Amino acid substitutions in a minibinder against MecI

The starting design is a 69-residue, three-helix minibinder set against MecI, the bacterial methicillin resistance regulatory protein. Every structure and binding effect described here comes from prediction, not from experiment.

Target sequence: MEKELTKVELQLMNVLWDKEAAFVNDILEALPDPKPAYNTVSTFMRILVNKGFVDYKAMGKSHQYFPLVSREAYMDYFLSGVKNTFFRGSFQSMLSFFAKKENLSKKQMDELIALLNENKR

Starting design: DDDEEILAMAALAAILGEAVEQNPDDPRLQELYEAQREAVMQAVNMTPEERRRARRRFLRFLFSIRRRR

Predicted structure:
Amino acid sequence: MEKELTKVELQLMNVLWDKEAAFVNDILEALPDPKPAYNTVSTFMRILVNKGFVDYKAMGKSHQYFPLVSREAYMDYFLSGVKNTFFRGSFQSMLSFFAKKENLSKKQMDELIALLNENKR
Amino acid sequence: DDDEEILAMAALAAILGEAVEQNPDDPRLQELYEAQREAVMQAVNMTPEERRRARRRFLRFLFSIRRRR
């Protein structure tokens, strides 16, 4: 699985992972207000099927969607992708980015480095 | 912006995951890792304030770990 989820797609997957199986109306009820249109959610579910993240079972006229990729599997894939794509596998690059974005003080940086250096040995 | 904030959270989760892999017997490190993984998964459902609160929780753990040297 090599495709990333957009923010909307991940929001829908989080709902589906919590419910294990759901119809579009069930997903709509779990989404925060203002809710998207039914057809909007239905379209995203078909996109997720095409991406290989969900499948469905026909239940009369409706589809019951369920995840093909577990929450844990997606998280492992996502974090590996962040490491390799944005930081070229560099631990130091990830640390530097985080420290700059969070505006860590020198003391906070030293403590983080100390924690992490125990694992480098 | 929101995308860079989520990327920073994900970078920290990746850092912690590698640290746990190298030190599987450290329960404080395992706790930080699991908390950060959960925060990343829920970030798309969080308000900006909720994300800031999750960030402050991590920073407090970091200081707590090192207070008793």

Helix 1 of the binder lays L7, A11, L12, A14 and I15 against a hydrophobic surface that includes the target's V82, F87, F91, M94, F97 and F98. Helix 2 crosses the target's M75 and reaches its L10, Q11 and N14, while helix 3 meets the target's E102, Q108, E111 and L115. Each variant is built on the working design, the best so far, and compared with it.

The first variant is D3A+L32M+F63H. In the binder, D3 forms a salt bridge with the target's K7, L32 has no lasting target contact, and F63 rests on the target's Q108 and E111. Predicted binding is about the same, so the starting design stays. A3 and M32 make no steady contact, and H63 only grazes target E111. The lost contacts may matter little, or may be offset by a new one between the binder's I65 and target L115.

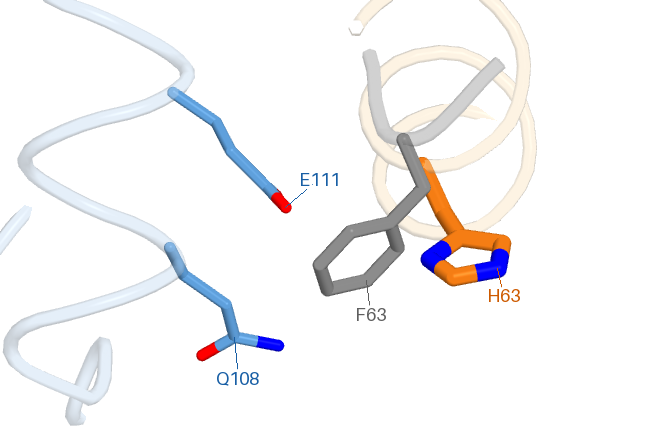
F63H near the target's Q108 and E111, with the old side chain in gray, the new one in orange and target residues in blue. Throughout, dashed lines are the polar contacts of just the one model drawn; some don't hold up in repeat predictions, and the text doesn't count them.

In A8P+E18M+L59F, the outgoing A8 lies against target F97 and K101, E18 pairs with target K83 and touches F91, and L59 brushes target L104. The modelled interface holds level, and the variant is set aside. P8 keeps alanine's contacts, M18 retains target F91 without the salt bridge, and F59 settles on target L104. Proline lacks a backbone amide hydrogen and often disrupts helices, but no net cost shows here.

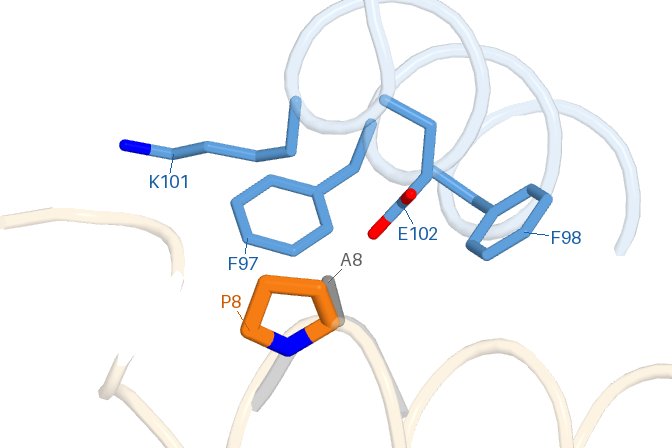
A8P with the target's F97, F98, K101 and E102.

A11F+R55L+F63Y replaces an alanine against target F87, an arginine salt-bridged to target E102, and the phenylalanine on target Q108 and E111. This variant is less likely to bind, by the model, and is dropped. Its placement is too uncertain for contacts to be read. A bulky ring at position 11 could crowd the hydrophobic surface, and leucine cannot pair with a glutamate, but neither cause is isolated.

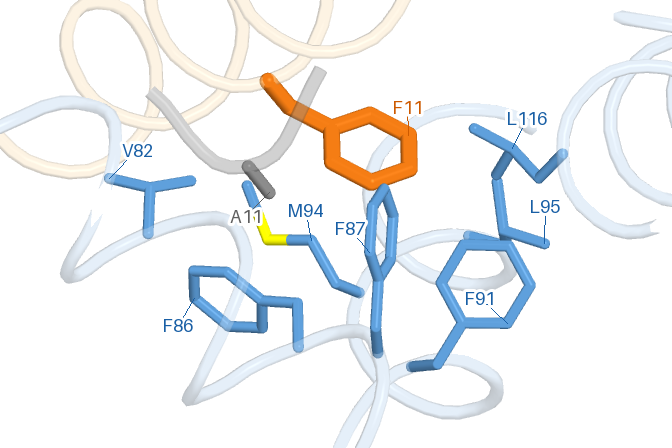
A11F among the target's V82, F86, F87, F91 and M94.

M41A shortens a side chain that touches the target's W17, R71 and M75, at a position whose backbone hydrogen-bonds to target N14. Predicted binding hardly changes, and the substitution is not taken up. A41 keeps the hydrogen bond and the contact with target M75, which suggests that methionine's extra reach contributes little.

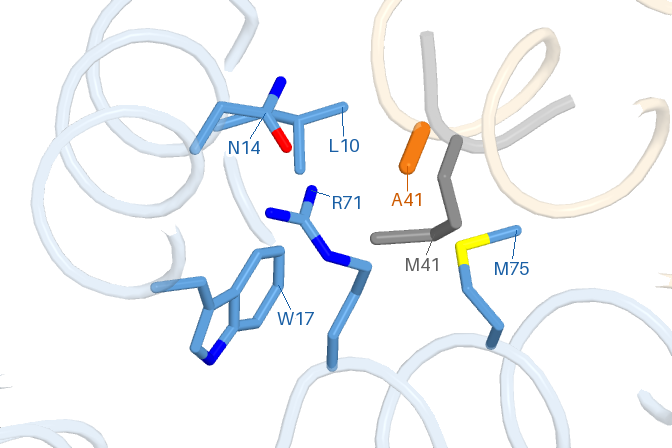
M41A beside the target's N14, W17, R71 and M75.

A14I enlarges a helix 1 residue that sits against target M94. It is predicted to strengthen binding and enters the working design. I14 keeps that contact and also reaches target L79. Alanine probably left room between these nonpolar side chains, and isoleucine can fill it without burying a polar group.

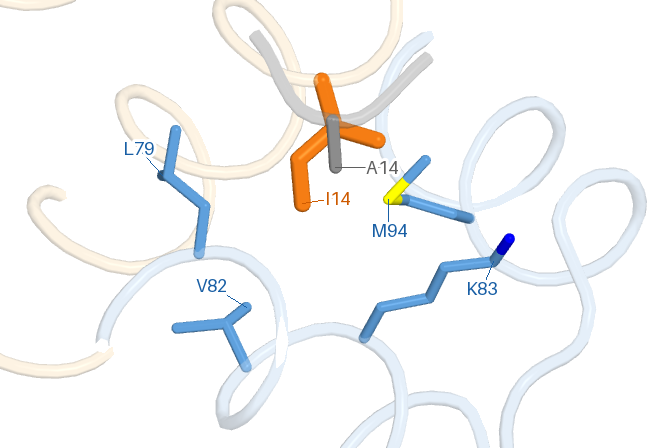
A14I with the target's L79, V82, K83 and M94.

Q22R alters a glutamine resting on target L116. By the model, the variant is about as likely to bind, so Q22 stays. Arginine keeps the contact and adds a hydrogen bond to the backbone of target L116. Such a bond may bring little net gain when water can serve both partners equally well.

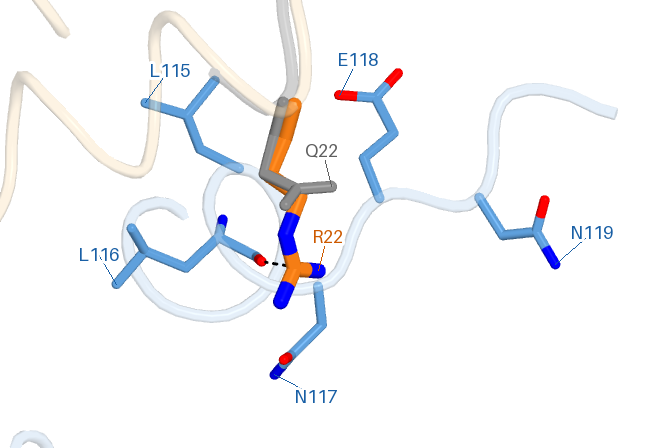
Q22R alongside the target's L115, L116 and N119.

E5I replaces a glutamate that, in the working design, forms a salt bridge with target K101. The modelled interface deteriorates, and E5 is retained. Isoleucine makes only glancing contact with the lysine and cannot complement its charge, which is the likely cost. Farther away, the binder's Q22 leaves target L116, and its N23 loses a hydrogen bond to the backbone of target L115.

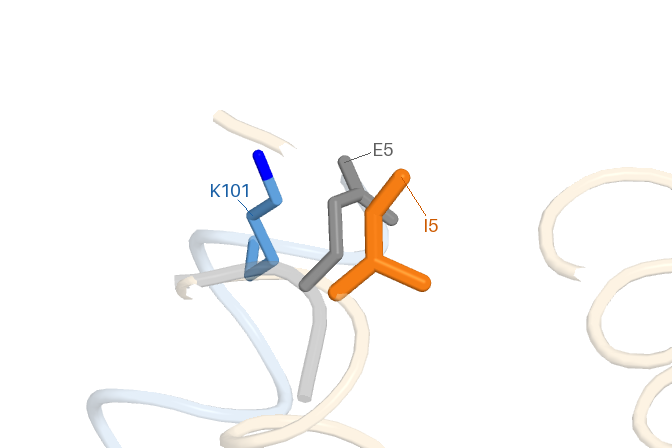
E5I next to the target's K101.

I14M exchanges the isoleucine on target L79 and M94 for a longer, more flexible side chain. Predicted binding is essentially unchanged, and isoleucine remains. M14 touches the same residues along with target V82 and K83. Either side chain seems to fill the space adequately.

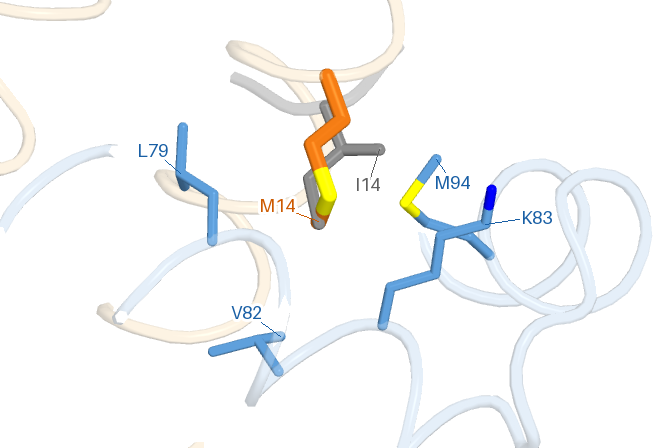
I14M amid the target's L79, V82, K83 and M94.

E21S+R37Y+R66N involves all three helices. E21 has no steady target partner, R37 forms salt bridges with target E72 and D76 while lying on M75, and R66 barely reaches target E111. The combination is predicted to weaken binding and is discarded. Y37 hydrogen-bonds to target D76 and touches L79, S21 stays free of the target, and N66 skims target E111 and L115. The lost salt bridges are a plausible cause, though the substitutions cannot be judged separately.

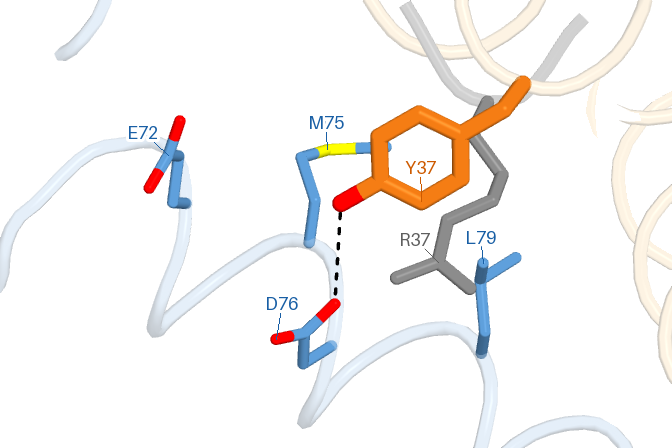
R37Y near the target's E72, M75, D76 and L79, with the old binder laid onto the new pose.

A10V adds bulk to an alanine that touches target V82. The modelled interface neither improves nor deteriorates, so A10 stays. Valine extends the contact to target F78 and L79. Its branched side chain suits a helix less well than alanine does, which may cancel the added packing.

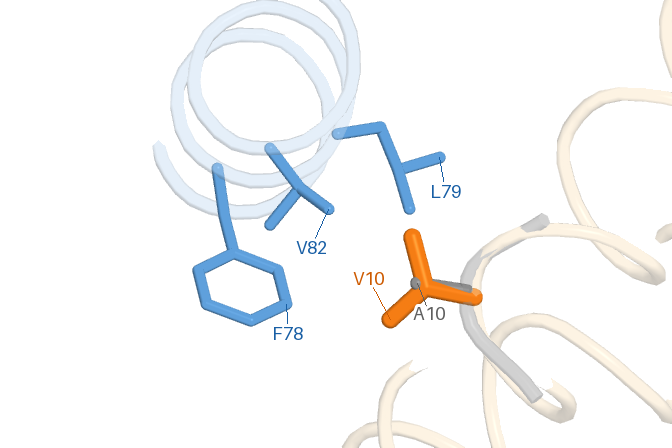
A10V facing the target's F78, L79 and V82.

R66A trims the helix 3 arginine that only grazes target E111. Predicted binding is stronger, and A66 joins I14 in the working design. The alanine fits against target E111 and L115, and the binder's neighboring R67 now forms a salt bridge with E111. A small, helix-favoring residue may let this end of the helix sit closer and bring R67 within reach.

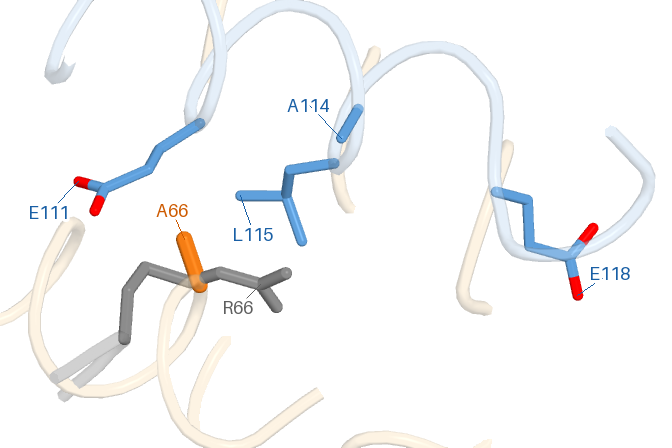
R66A with the target's E111, A114, L115 and E118.

In A11G+F63W+R67A, the outgoing A11 touches target M94 and F98, F63 lies on target L104, Q108 and E111, and R67 pairs with target E111. The modelled interface deteriorates sharply, and the variant is rejected. G11 barely meets target M94, W63 only brushes target K107 and E111, and A67 has no steady contact. All three sites lose contact, and glycine may also loosen helix 1, so the blame cannot be assigned to any one.

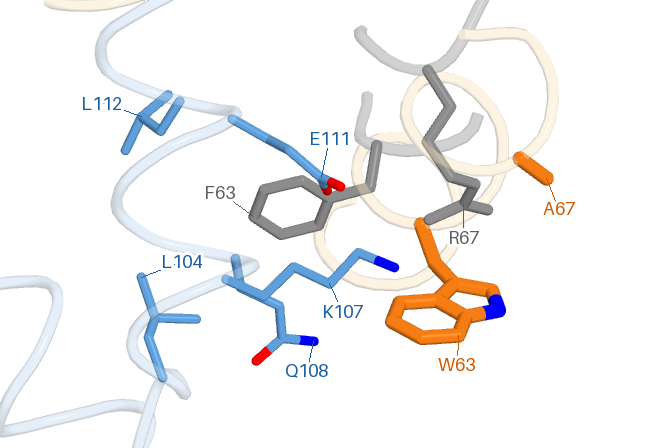
F63W and R67A near the target's L104, K107, Q108 and E111.

R37Y alone replaces the arginine that pairs with target E72 and D76 and rests on M75. The variant is less likely to bind, by the model, and R37 stays. Tyrosine still touches target M75 and hydrogen-bonds to the backbone of E72, but both salt bridges are gone. In this setting, a neutral ring seems a poor exchange for a positive charge beside two acidic residues.

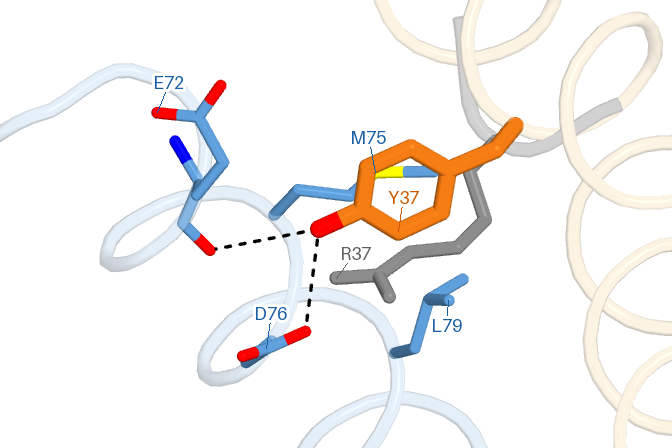
R37Y beside the target's E72, M75, D76 and L79.

M41A+Q42R+N45M reworks the far end of helix 2. M41 touches target W17 and M75 and bonds through its backbone to target N14. Q42 lightly contacts target N14 and R71, and N45 does the same with target Q11 and N14. The modelled interface improves, and all three substitutions are carried forward. A41 keeps the backbone bond, R42 forms a salt bridge with target D18 despite the like charge of target R71 nearby, and M45 spreads over target Q11, N14 and P32. Since M41A alone was neutral earlier, R42 and M45 are the likelier contributors, though neither is isolated.

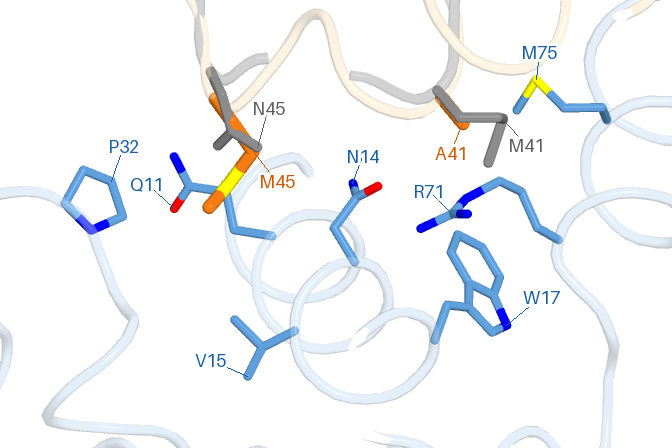
M41A and N45M with the target's Q11, N14, W17, P32, R71 and M75.

R37Y+A39I+V44P also changes helix 2. R37 now pairs with target D76 and hydrogen-bonds to the backbone of E72, A39 has no steady target contact, and V44 touches target K7, L10 and Q11. This variant is more likely to bind, by the model, and becomes the working design. Y37 lies on target M75 and L79, I39 makes no lasting contact, and P44 rests on target L10, keeping valine's backbone hydrogen bond to Q11. The contacts do not readily explain the gain. Tyrosine was unfavorable alone, so the remodelled helix may suit it better, or the other substitutions may outweigh its cost.

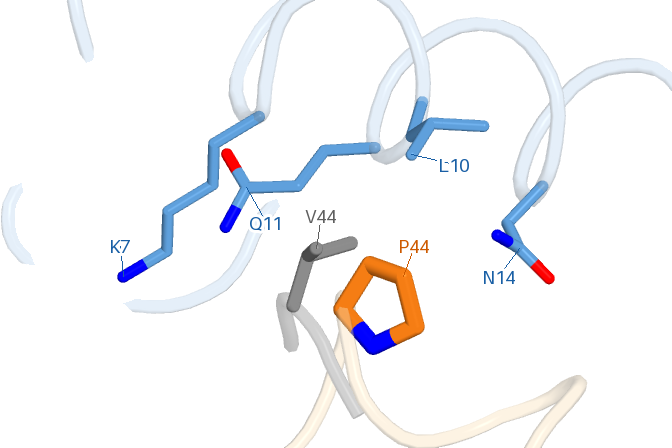
V44P by the target's K7, L10, Q11 and N14.

N23S shortens a residue in the loop after helix 1 that lies against target N119. Predicted binding is much weaker, and N23 is kept. Serine scarcely reaches target N119, and contacts shift along helix 1, with the binder's E4 and A8 leaving target F97. The local loss looks small for such an effect, so asparagine may also help shape the loop and position the helices.

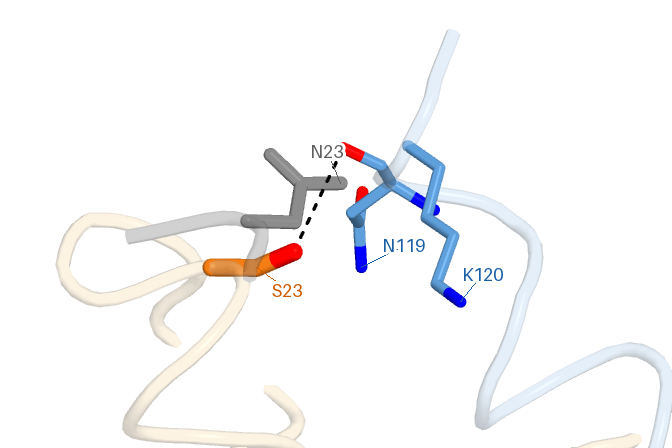
N23S near the target's N119 and K120.

In I14L+F63D+A66L, the outgoing I14 contacts target L79, V82, K83 and M94, F63 covers target L104, Q108 and E111, and A66 sits on target E111 and L115. The combination is predicted to weaken binding greatly and is not kept. L14 retains isoleucine's partners, whereas D63 barely touches target Q108 and L66 shifts to target K107, Q108 and E111. Helix 3 is the likelier source of trouble, since aspartate removes a ring and brings negative charge near target E111, but no substitution is tested alone.

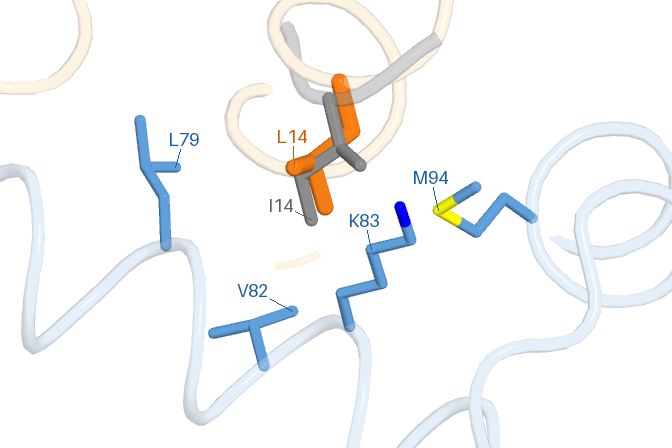
I14L with the target's L79, V82, K83 and M94.

The best design overall carries A14I+R37Y+A39I+M41A+Q42R+V44P+N45M+R66A. Its interface is modelled with confidence, and its predicted binding is much stronger than that of the starting design.

Final design: DDDEEILAMAALAIILGEAVEQNPDDPRLQELYEAQYEIVARAPMMTPEERRRARRRFLRFLFSIARRR

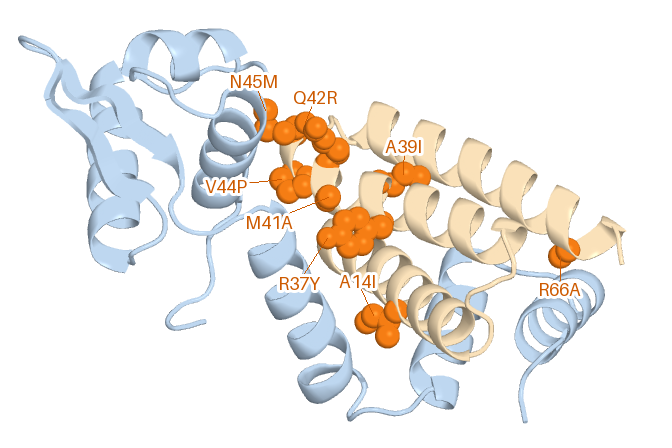
The whole final complex, with the target in pale blue, the binder in pale orange and the side chains that differ from the start as orange spheres.

Against MecI, the predictions favor a nonpolar face on helix 1, built from the binder's L7, A11, L12 and I15, with isoleucine or methionine at position 14 between target L79 and M94. They favor glutamate at binder position 5, near target K101, and asparagine at position 23, against target N119. On helix 2, the favored set includes the binder's R42 by target D18, M45 over target Q11, N14 and P32, and Y37 together with I39 and P44. On helix 3, they favor a small residue at position 66, with the binder's F63 on target L104 and Q108, R67 paired with target E111, and R55 with target E102.

The predictions argue against E5I, N23S and, without the other helix 2 changes, R37Y. Phenylalanine or glycine at binder position 11, and tyrosine, tryptophan or aspartate at position 63, also appear in variants with weaker predicted binding, though only in combinations. Extra contacts alone, as with A10V, I14M and Q22R, bring no predicted gain.